User: The target is a STAS/SEC14 domain-containing protein from Cytophagales: MEKKVFENRFIRLSFHEESKVIKFIWENTLGLMEADFKEVCQIQTEYVERCAAKSILIDNTNFGFPIDPELQEWVNDNCLEKWLHLNIRKIAITTTREIIAQLSVEQIWEEPIGQKFTVRFFDTVNEAEDWLK
The starting antibody Fv is: VH: QVQLVQSGAEVRKPGASVKVSCKASGDTFDSSSISWVRQAPGQGLEWMGSILPVVGIPAYAQKFQGRVTITADESTSTAYMELSSLRSEDTAIYYCARESPTSFGLDSWGKGTLVTVSS VL: DIQMTQSPSTLSASIGDRVTITCRASEGINNGLAWYQQKPGKAPKLLIYKASSLQSGAPSRFSGSGSGTDFTLTISSLQPDDFATYYCQQSYRAPLTFGGGTKLEIK

Backbone model:
């Protein structure tokens, strides 16, 4: 059963109790500033712990925020490192049509911390969910 | 805004158990963890554990693992902390506190429940 | 577990003084630190979250600084209402441990 655990104007977090998948659902990135992005990433990371999630689904369908290289490094050091300590290994991500944003997301996983995860990209949430089963 | 109402003071003998309740009011969003923090007389604050009520998953400090059980009833907005195998050292005020869902600070606290363990 | 070492354990100061209290984490906690004030017979009260953000309703004379392992709470000009015990708490990773406390006393 899916349960909403957090929501604001940019993101919704839901948790599936049986599979222990936490979903990060980007609703809208219009007006998202770097400080907002960092805050959302910290909230996401805290709820991975609070829900005792085993894997992560990131729904980037509506994600349009380009993540510059300095911010990519911040995500690795402040979010991904903690996800490793929480024993997250599998991460499914849906693709965004915003080309620059998509490339910047892909670059996160090329750094050494990011390479410790098994990451796959999908066109739909259903495909991502099936892969995490 | 958010008020946390705790159950009343308790007296127990060593070896018994105690269960303290914490009812939240005025909160329409269920995305906040409830923490349990105790304070023995003249001592500092000690985090015991927490629960995210919407999913019902607790976390415990290792010191209390095996003796503490934290639960929540989402339908009544009430969290519970049960401490078993009580010792005289467990005499303390037991607080519940709400964790802000965005700052993760404990921004609302109950008034505390005194638990006295004496033979 | 992340240990939080708070110093000093007791501090004597006069009204109007600038007061600093420090907190050290045994490992990096980013900005995941909160400060609480507690008066005798009362529940603790959140002052600072995320190391440096002032909680709504907290007096502006309180400020927090630091990141990683070393953190400071500063009271810019001590008022009579500020004589209390102060606790830091890491909010980075469970168990969400507290520092040992600093009792601020009138000199």
């Amino acid at each position: 059963m899916e349960k909403k655990v957090f929501e604001n104007r940019f993101i919704r977090l839901s948790f599936h109790e049986e599979s222990k998948v936490i979903k990060f659902i980007w609703e809208n990135t219009l007006g998202l500033m770097e400080a907002d992005f960092k805050e959302v990433c910290q909230i996401q990371t805290e709820y991975v712990e609070r829900c005792a999630a085993k894997s992560i689904l990131i729904d980037n369908t509506n994600f349009g925020f380009p993540i510059d290289p300095e911010l990519q490094e911040w995500v690795n050091d402040n979010c991904l490192e903690k996800w490793l300590h929480l024993n997250i290994r599998k991460i499914a991500i849906t693709t965004t049509r915003e080309i620059i944003a998509q490339l910047s997301v892909e670059q996160i996983w090329e750094e050494p911390i990011g390479q410790k995860f098994t990451v796959r990209f999908f066109d739909t949430v259903n495909e991502a969910e099936d892969w995490l089963k | 805004q958010v008020q946390l109402v705790q159950s009343g003071a308790e007296v127990r003998k060593p070896g018994a158990s105690v269960k303290v309740s914490c009812k939240a009011s005025g909160d329409t969003f269920d995305s906040s963890s409830i923490s349990w923090v105790r304070q023995a007389p003249g001592q500092g604050l000690e985090w015991m554990g927490s629960i995210l009520p919407v999913v019902g998953i607790p976390a415990y400090a290792q010191k209390f693992q095996g003796r503490v059980t934290i639960t929540a009833d989402e339908s009544t907005s009430t969290a519970y902390m049960e401490l078993s195998s009580l010792r005289s050292e467990d005499t303390a005020i037991y607080y519940c506190a709400r964790e802000s869902p965005t700052s993760f600070g404990l921004d609302s606290w109950g008034k505390g429940t005194l638990v006295t363990v004496s033979s | 577990d992340i240990q939080m070492t708070q110093s000093p354990s007791t501090l004597s100061a006069s009204i109007g003084d600038r007061v600093t209290i420090t907190c050290r984490a045994s490992e990096g906690i980013n900005n995941g630190l909160a400060w609480y004030q507690q008066k005798p017979g009362k529940a603790p009260k959140l002052l600072i979250y995320k190391a440096s953000s002032l909680q709504s309703g907290a007096p502006s004379r309180f400020s927090g600084s630091g990141s990683g392992t070393d953190f400071t709470l500063t009271i810019s000009s001590l008022q009579p209402d500020d004589f209390a015990t102060y606790y830091c708490q890491q909010s980075y990773r469970a168990p969400l441990t507290f520092g040992g406390g600093t009792k601020l006393e009138i000199k």
Where do they meet?

Reply: All structures and outcomes here are computed, and none comes from an assay. Numbering runs sequentially along each chain, and residues not marked heavy or light are the target's. Heavy CDR-H2 lies against strand residues Lys3, Val5 and Phe15 and helical Tyr47, Arg50 and Cys51. CDR-H3 meets Phe6 and the same helix, while the light chain reaches Glu39, Glu49, Asn78 and Lys82. The starting Fv is the working design until a step improves on it.

User: What do heavy S31T and I57T do?

Reply: They are predicted to be neutral and are not kept. Heavy Thr31 preserves serine's backbone hydrogen bond to Tyr47 and adds contact with Val5. Heavy Thr57 only grazes Cys51 and Ala52, where isoleucine rested, so a gain and a loss may cancel.

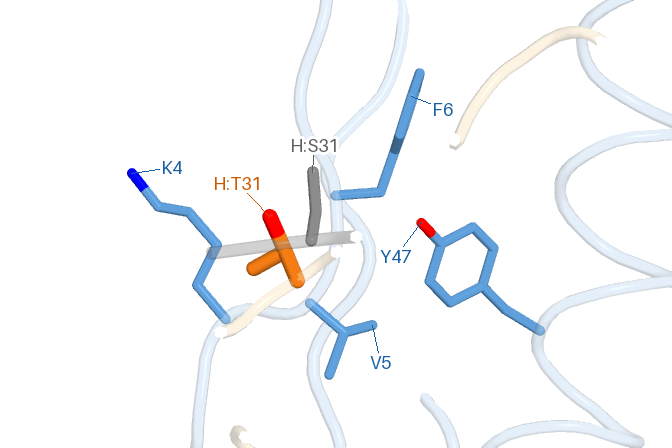
Heavy S31T near target Val5 and Tyr47, with the old side chain gray, the new one orange and target residues blue. These views use one predicted model apiece and draw its polar contacts as dashes; the discussion ignores those that don't recur across predictions.

User: And heavy S31T, S33Q, V55D and T102G?

Reply: The calculation strongly disfavors them and finds no reliable placement. Aspartate may suit the nonpolar Phe15 and Cys51 less than heavy Val55 does, while glycine removes heavy Thr102's side chain from Phe6 and Ile43.

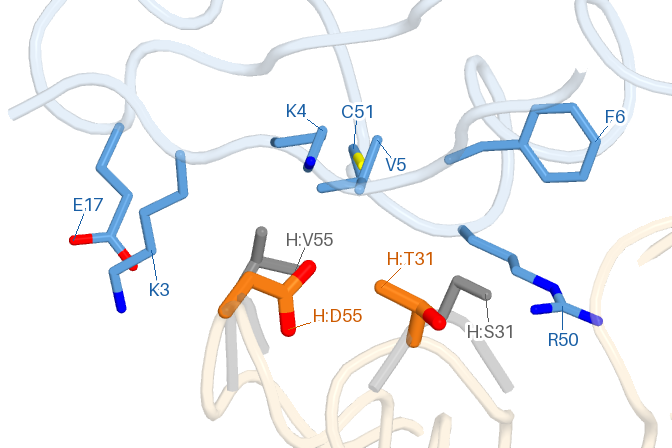
Heavy V55D and S31T near target Val5, Glu17 and Cys51.

User: What about heavy S33I and F104L with light S91I and Y92Q?

Reply: This is a far poorer predicted binder, with an uncertain pose. Losing aromatic rings may matter: heavy Phe104 covers Ile43, Glu46 and Tyr47, and light Tyr92 lies along Lys82.

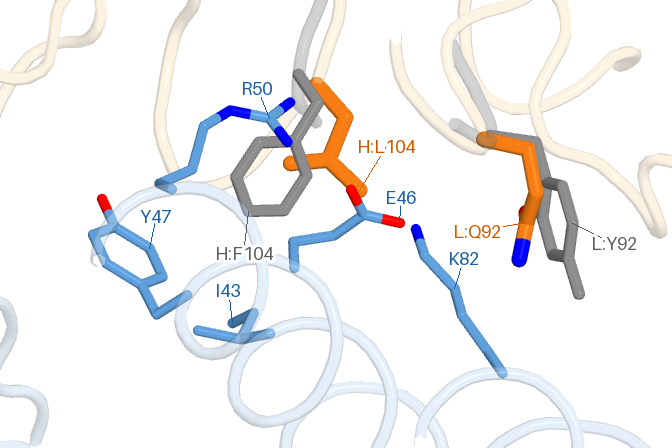
Heavy F104L and light Y92Q, overlaid on the earlier pose, near target Tyr47 and Lys82.

User: Heavy D30S, T102D and G105P, plus light R93S?

Reply: The set scores below the working design. Heavy Asp102 still touches Phe6 and Ile43 but brings negative charge near Glu39, a plausible repulsion. Heavy Ile57 also leaves Cys51 and Ala52. The other edits change no direct contacts.

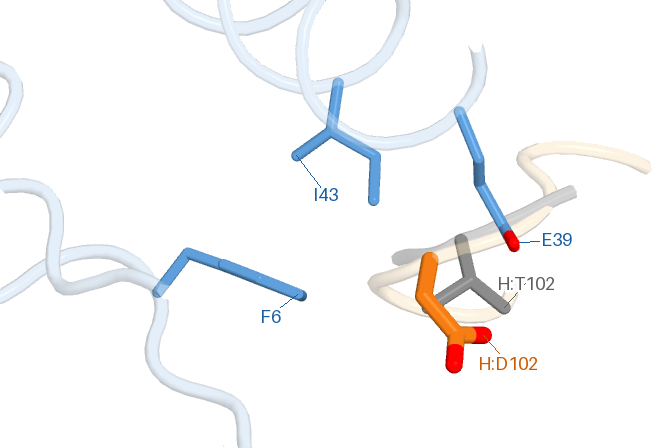
Heavy T102D beside target Phe6, Glu39 and Ile43.

User: How do heavy V55F and light A94N fare?

Reply: They are predicted to be highly deleterious, and the docking is unresolved. Phenylalanine may crowd heavy Val55's spot against Phe15 and Cys51. Light Ala94 bonds to Glu49 through its backbone, so asparagine's effect is unclear.

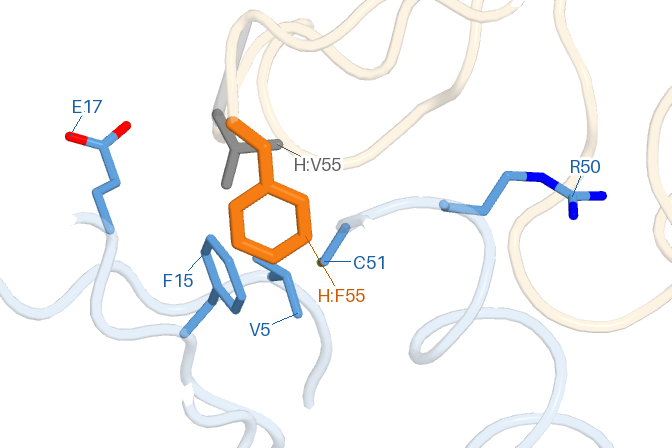
Heavy V55F, overlaid on the earlier pose, near target Phe15 and Cys51.

User: And heavy L52W with P101I?

Reply: Binding is predicted to be much weaker, with no dependable structure. Tryptophan may be too large where heavy Leu52 meets Tyr47 and Arg50. Replacing heavy Pro101, which rests on Phe6, could also loosen CDR-H3.

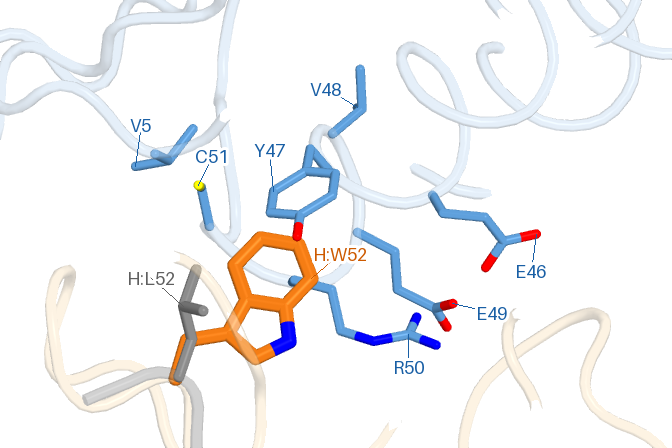
Heavy L52W, overlaid on the earlier pose, near target Tyr47 and Arg50.

User: What of heavy S32W, S33E and P101M with light L96Q?

Reply: These score far below the working design and yield no trustworthy complex. Heavy Pro101's rigid ring is lost again. The other positions hardly reach the target, so any effect there may be on loop shape.

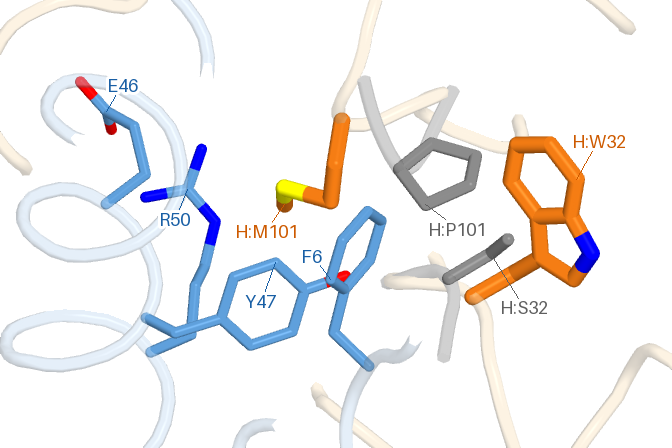
Heavy P101M and S32W, overlaid on the earlier pose, near target Phe6 and Tyr47.

User: Heavy P101S and F104S?

Reply: The pair is heavily disfavored, and its position is uncertain. Small polar serines probably cannot replace the rings covering Phe6, Ile43 and Tyr47.

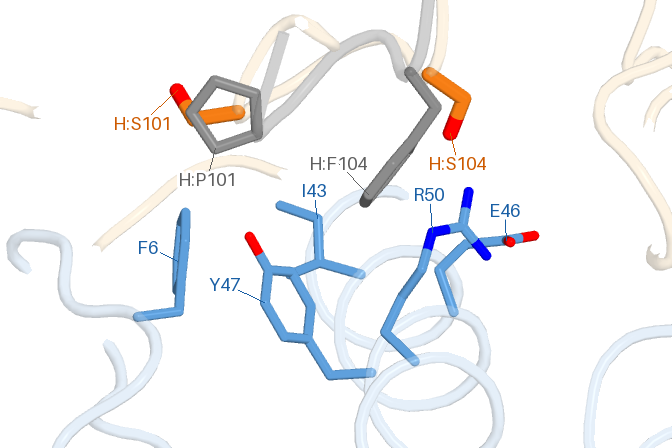
Heavy F104S and P101S, overlaid on the earlier pose, near target Phe6, Ile43 and Tyr47.

User: What about heavy I57Y and F104Q with light N31R and Y92K?

Reply: A much poorer predicted binder results, without a settled pose. Glutamine removes heavy Phe104's ring from the helix, and light Lys92 could repel Lys82, though neither edit is isolated.

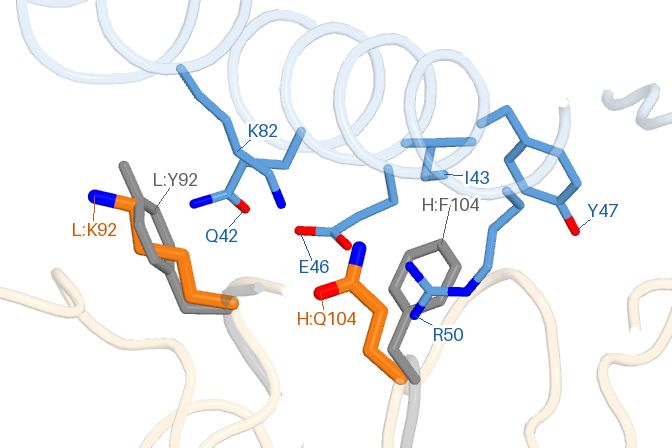
Heavy F104Q and light Y92K, overlaid on the earlier pose, near target Tyr47 and Lys82.

User: And heavy V55T with light Y92R?

Reply: This variant is expected to bind far more weakly, and cannot be placed reliably. Threonine matches heavy Val55's shape but would bring a hydroxyl toward Phe15. Light Arg92 would put positive charge beside Lys82. Either could be responsible.

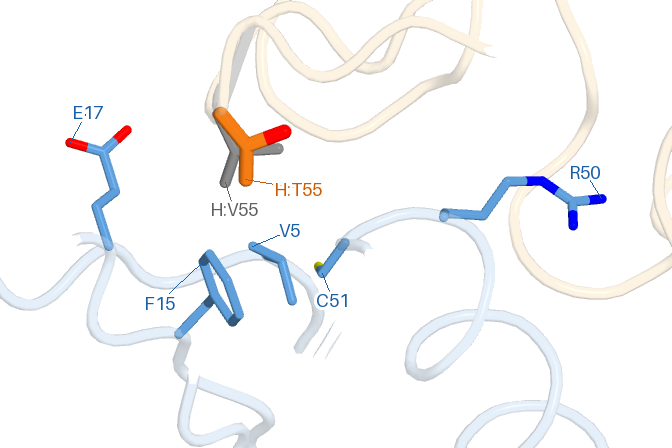
Heavy V55T, overlaid on the earlier pose, near target Phe15 and Cys51.

User: Heavy S32Y, E99S and D107Y, plus light L33V?

Reply: The calculation disfavors them sharply, leaving the pose undetermined. Heavy Glu99 gives up its salt bridge to Arg50, but the other positions have no lasting target contact, and the cause remains open.

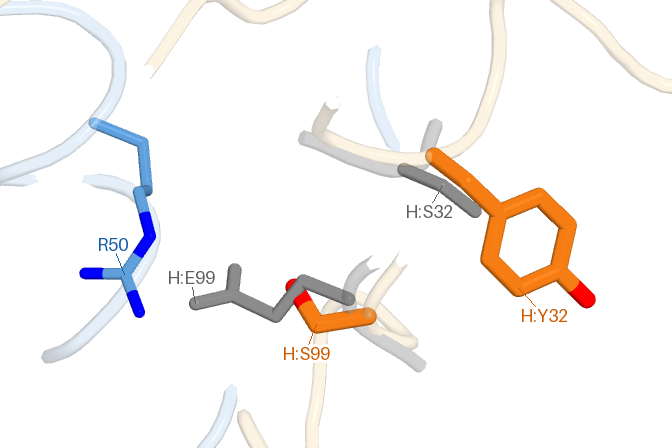
Heavy E99S and S32Y, overlaid on the earlier pose, near target Arg50.

User: How about heavy S31N and T102L?

Reply: They score far below the working design. Heavy Asn31 retains the backbone bond to Tyr47, while heavy Leu102 keeps Phe6 but loses Ile43. Heavy Pro101 gains Tyr47, yet heavy Glu99 nears the like-charged Glu46 and light Tyr92 no longer rests against Lys82, suggesting an unfavorable shift.

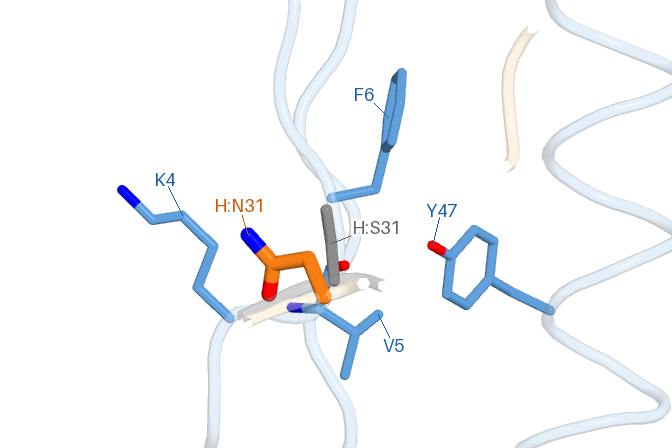
Heavy S31N near target Val5 and Tyr47.

User: And heavy S31D, I57P and F104L with light R93F?

Reply: The prediction is strongly deleterious, with no convincing arrangement. Leucine again replaces heavy Phe104's broad ring, and proline could distort CDR-H2 beside Cys51 and Ala52.

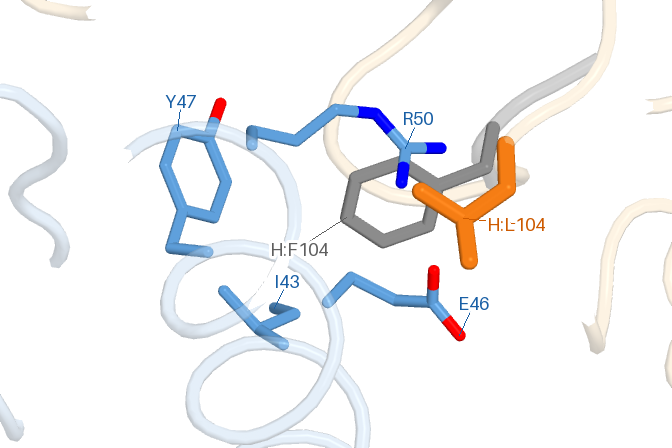
Heavy F104L, overlaid on the earlier pose, near target Ile43, Glu46 and Tyr47.

User: What about heavy S32Y, E99S and S100G with light A94Q?

Reply: This set is predicted to bind more tightly and becomes the working design. Heavy Ser99 hydrogen-bonds to Arg50 in place of the salt bridge, and heavy Gly100 adds a backbone bond to it, perhaps aided by glycine's flexibility. Light Gln94 keeps the backbone bond to Glu49 and now also leans on that residue. Heavy Tyr32 makes no lasting contact, but heavy Ser33, Pro101 and Phe104 gain Arg50, Tyr47 and Gln42, respectively. Heavy S32Y and E99S also appeared in a disfavored step, so their companions evidently matter.

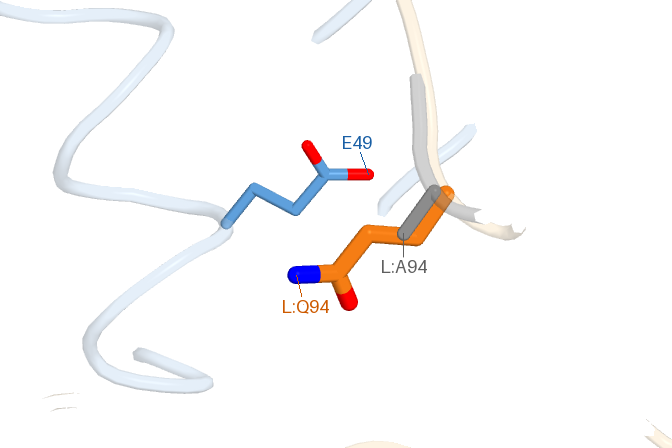
Light A94Q beside target Glu49.

User: From there, heavy S31A and V54W?

Reply: They make a far poorer predicted binder with no clear pose, and are dropped. Heavy Val54 fits against Lys3 and Val5 and bonds to Lys3 through its backbone, an arrangement tryptophan could disrupt. Alanine also removes heavy Ser31's hydroxyl.

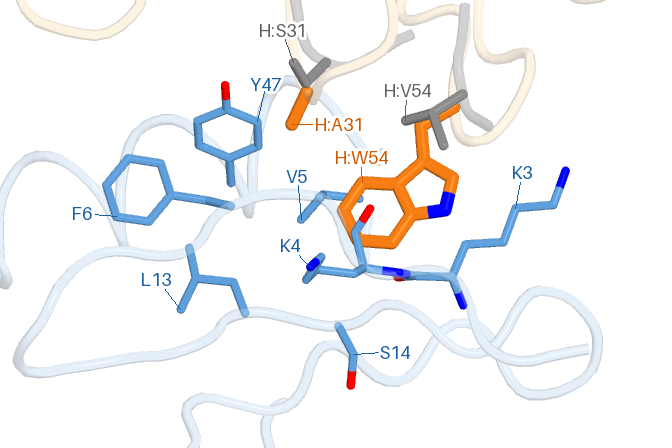
Heavy V54W and S31A, overlaid on the earlier pose, near target Lys3, Val5 and Tyr47.

User: And heavy I57T with G105A?

Reply: The calculation favors the pair, which is carried forward. Heavy Ile57 had come to rest on Phe15 and Ala52, whereas threonine only skims Arg50 and Ala52. Heavy Ala105 has no steady contact, but CDR-H3 rearranges: Pro101 gains Ile43, and Thr102 gains Glu39 and Ile43. Meanwhile heavy Phe104 leaves Gln42 and Ile43, and heavy Ser99 loses its Arg50 bond. Alanine may steady the loop, though no variant isolates it.

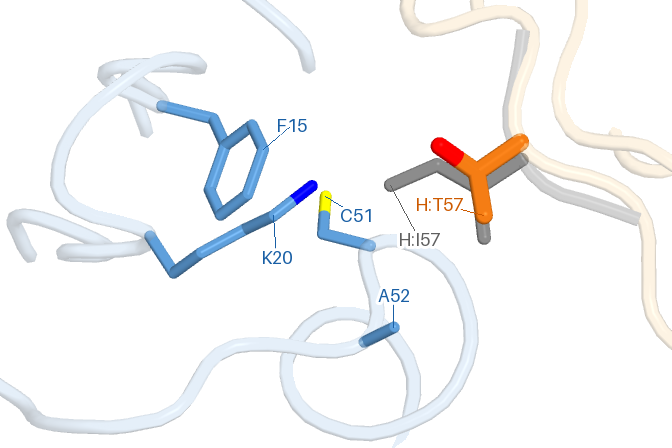
Heavy I57T near target Phe15, Cys51 and Ala52.

User: Which design is best overall?

Reply: This one, with heavy S32Y, I57T, E99S, S100G and G105A and light A94Q, scores far above the start and has a confidently modelled interface: VH: QVQLVQSGAEVRKPGASVKVSCKASGDTFDSYSISWVRQAPGQGLEWMGSILPVVGTPAYAQKFQGRVTITADESTSTAYMELSSLRSEDTAIYYCARSGPTSFALDSWGKGTLVTVSS VL: DIQMTQSPSTLSASIGDRVTITCRASEGINNGLAWYQQKPGKAPKLLIYKASSLQSGAPSRFSGSGSGTDFTLTISSLQPDDFATYYCQQSYRQPLTFGGGTKLEIK

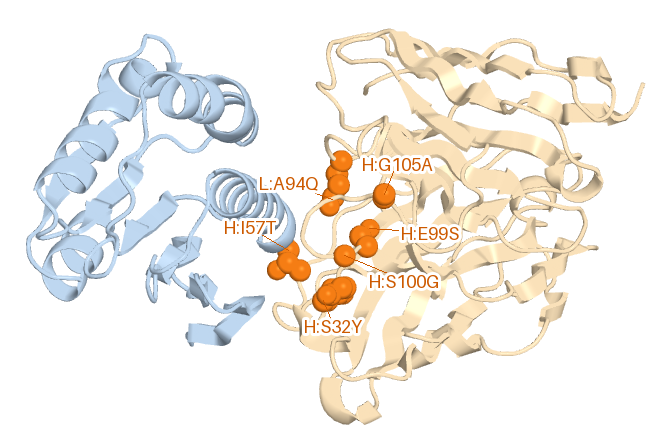
The final complex, target pale blue and binder pale orange, with side chains changed from the start as orange spheres.

User: What does this target want from a binder?

Reply: The predictions favor modest nonpolar side chains in CDR-H2: heavy Leu52 against Tyr47 and Arg50, Val54 against Lys3 and Val5, and Val55 against Phe15. In CDR-H3 they favor heavy Pro101 over Phe6, Ile43 and Tyr47, uncharged Thr102 near Glu39, and aromatic Phe104 along Glu46, Glu49 and Arg50. Backbone bonds from heavy Gly100 and Ser103 can engage Arg50 without a salt bridge. Small hydroxyl side chains suit heavy position 31, and light Tyr92, Arg93 and Gln94 meet Lys82, His85 and Glu49, respectively.

They argue against bulk at heavy 52, 54 and 55, polarity at heavy 55, like charges beside Glu39 or Lys82, and losing the rings of heavy Pro101, heavy Phe104 or light Tyr92. Every step combines edits, so these preferences remain inferences.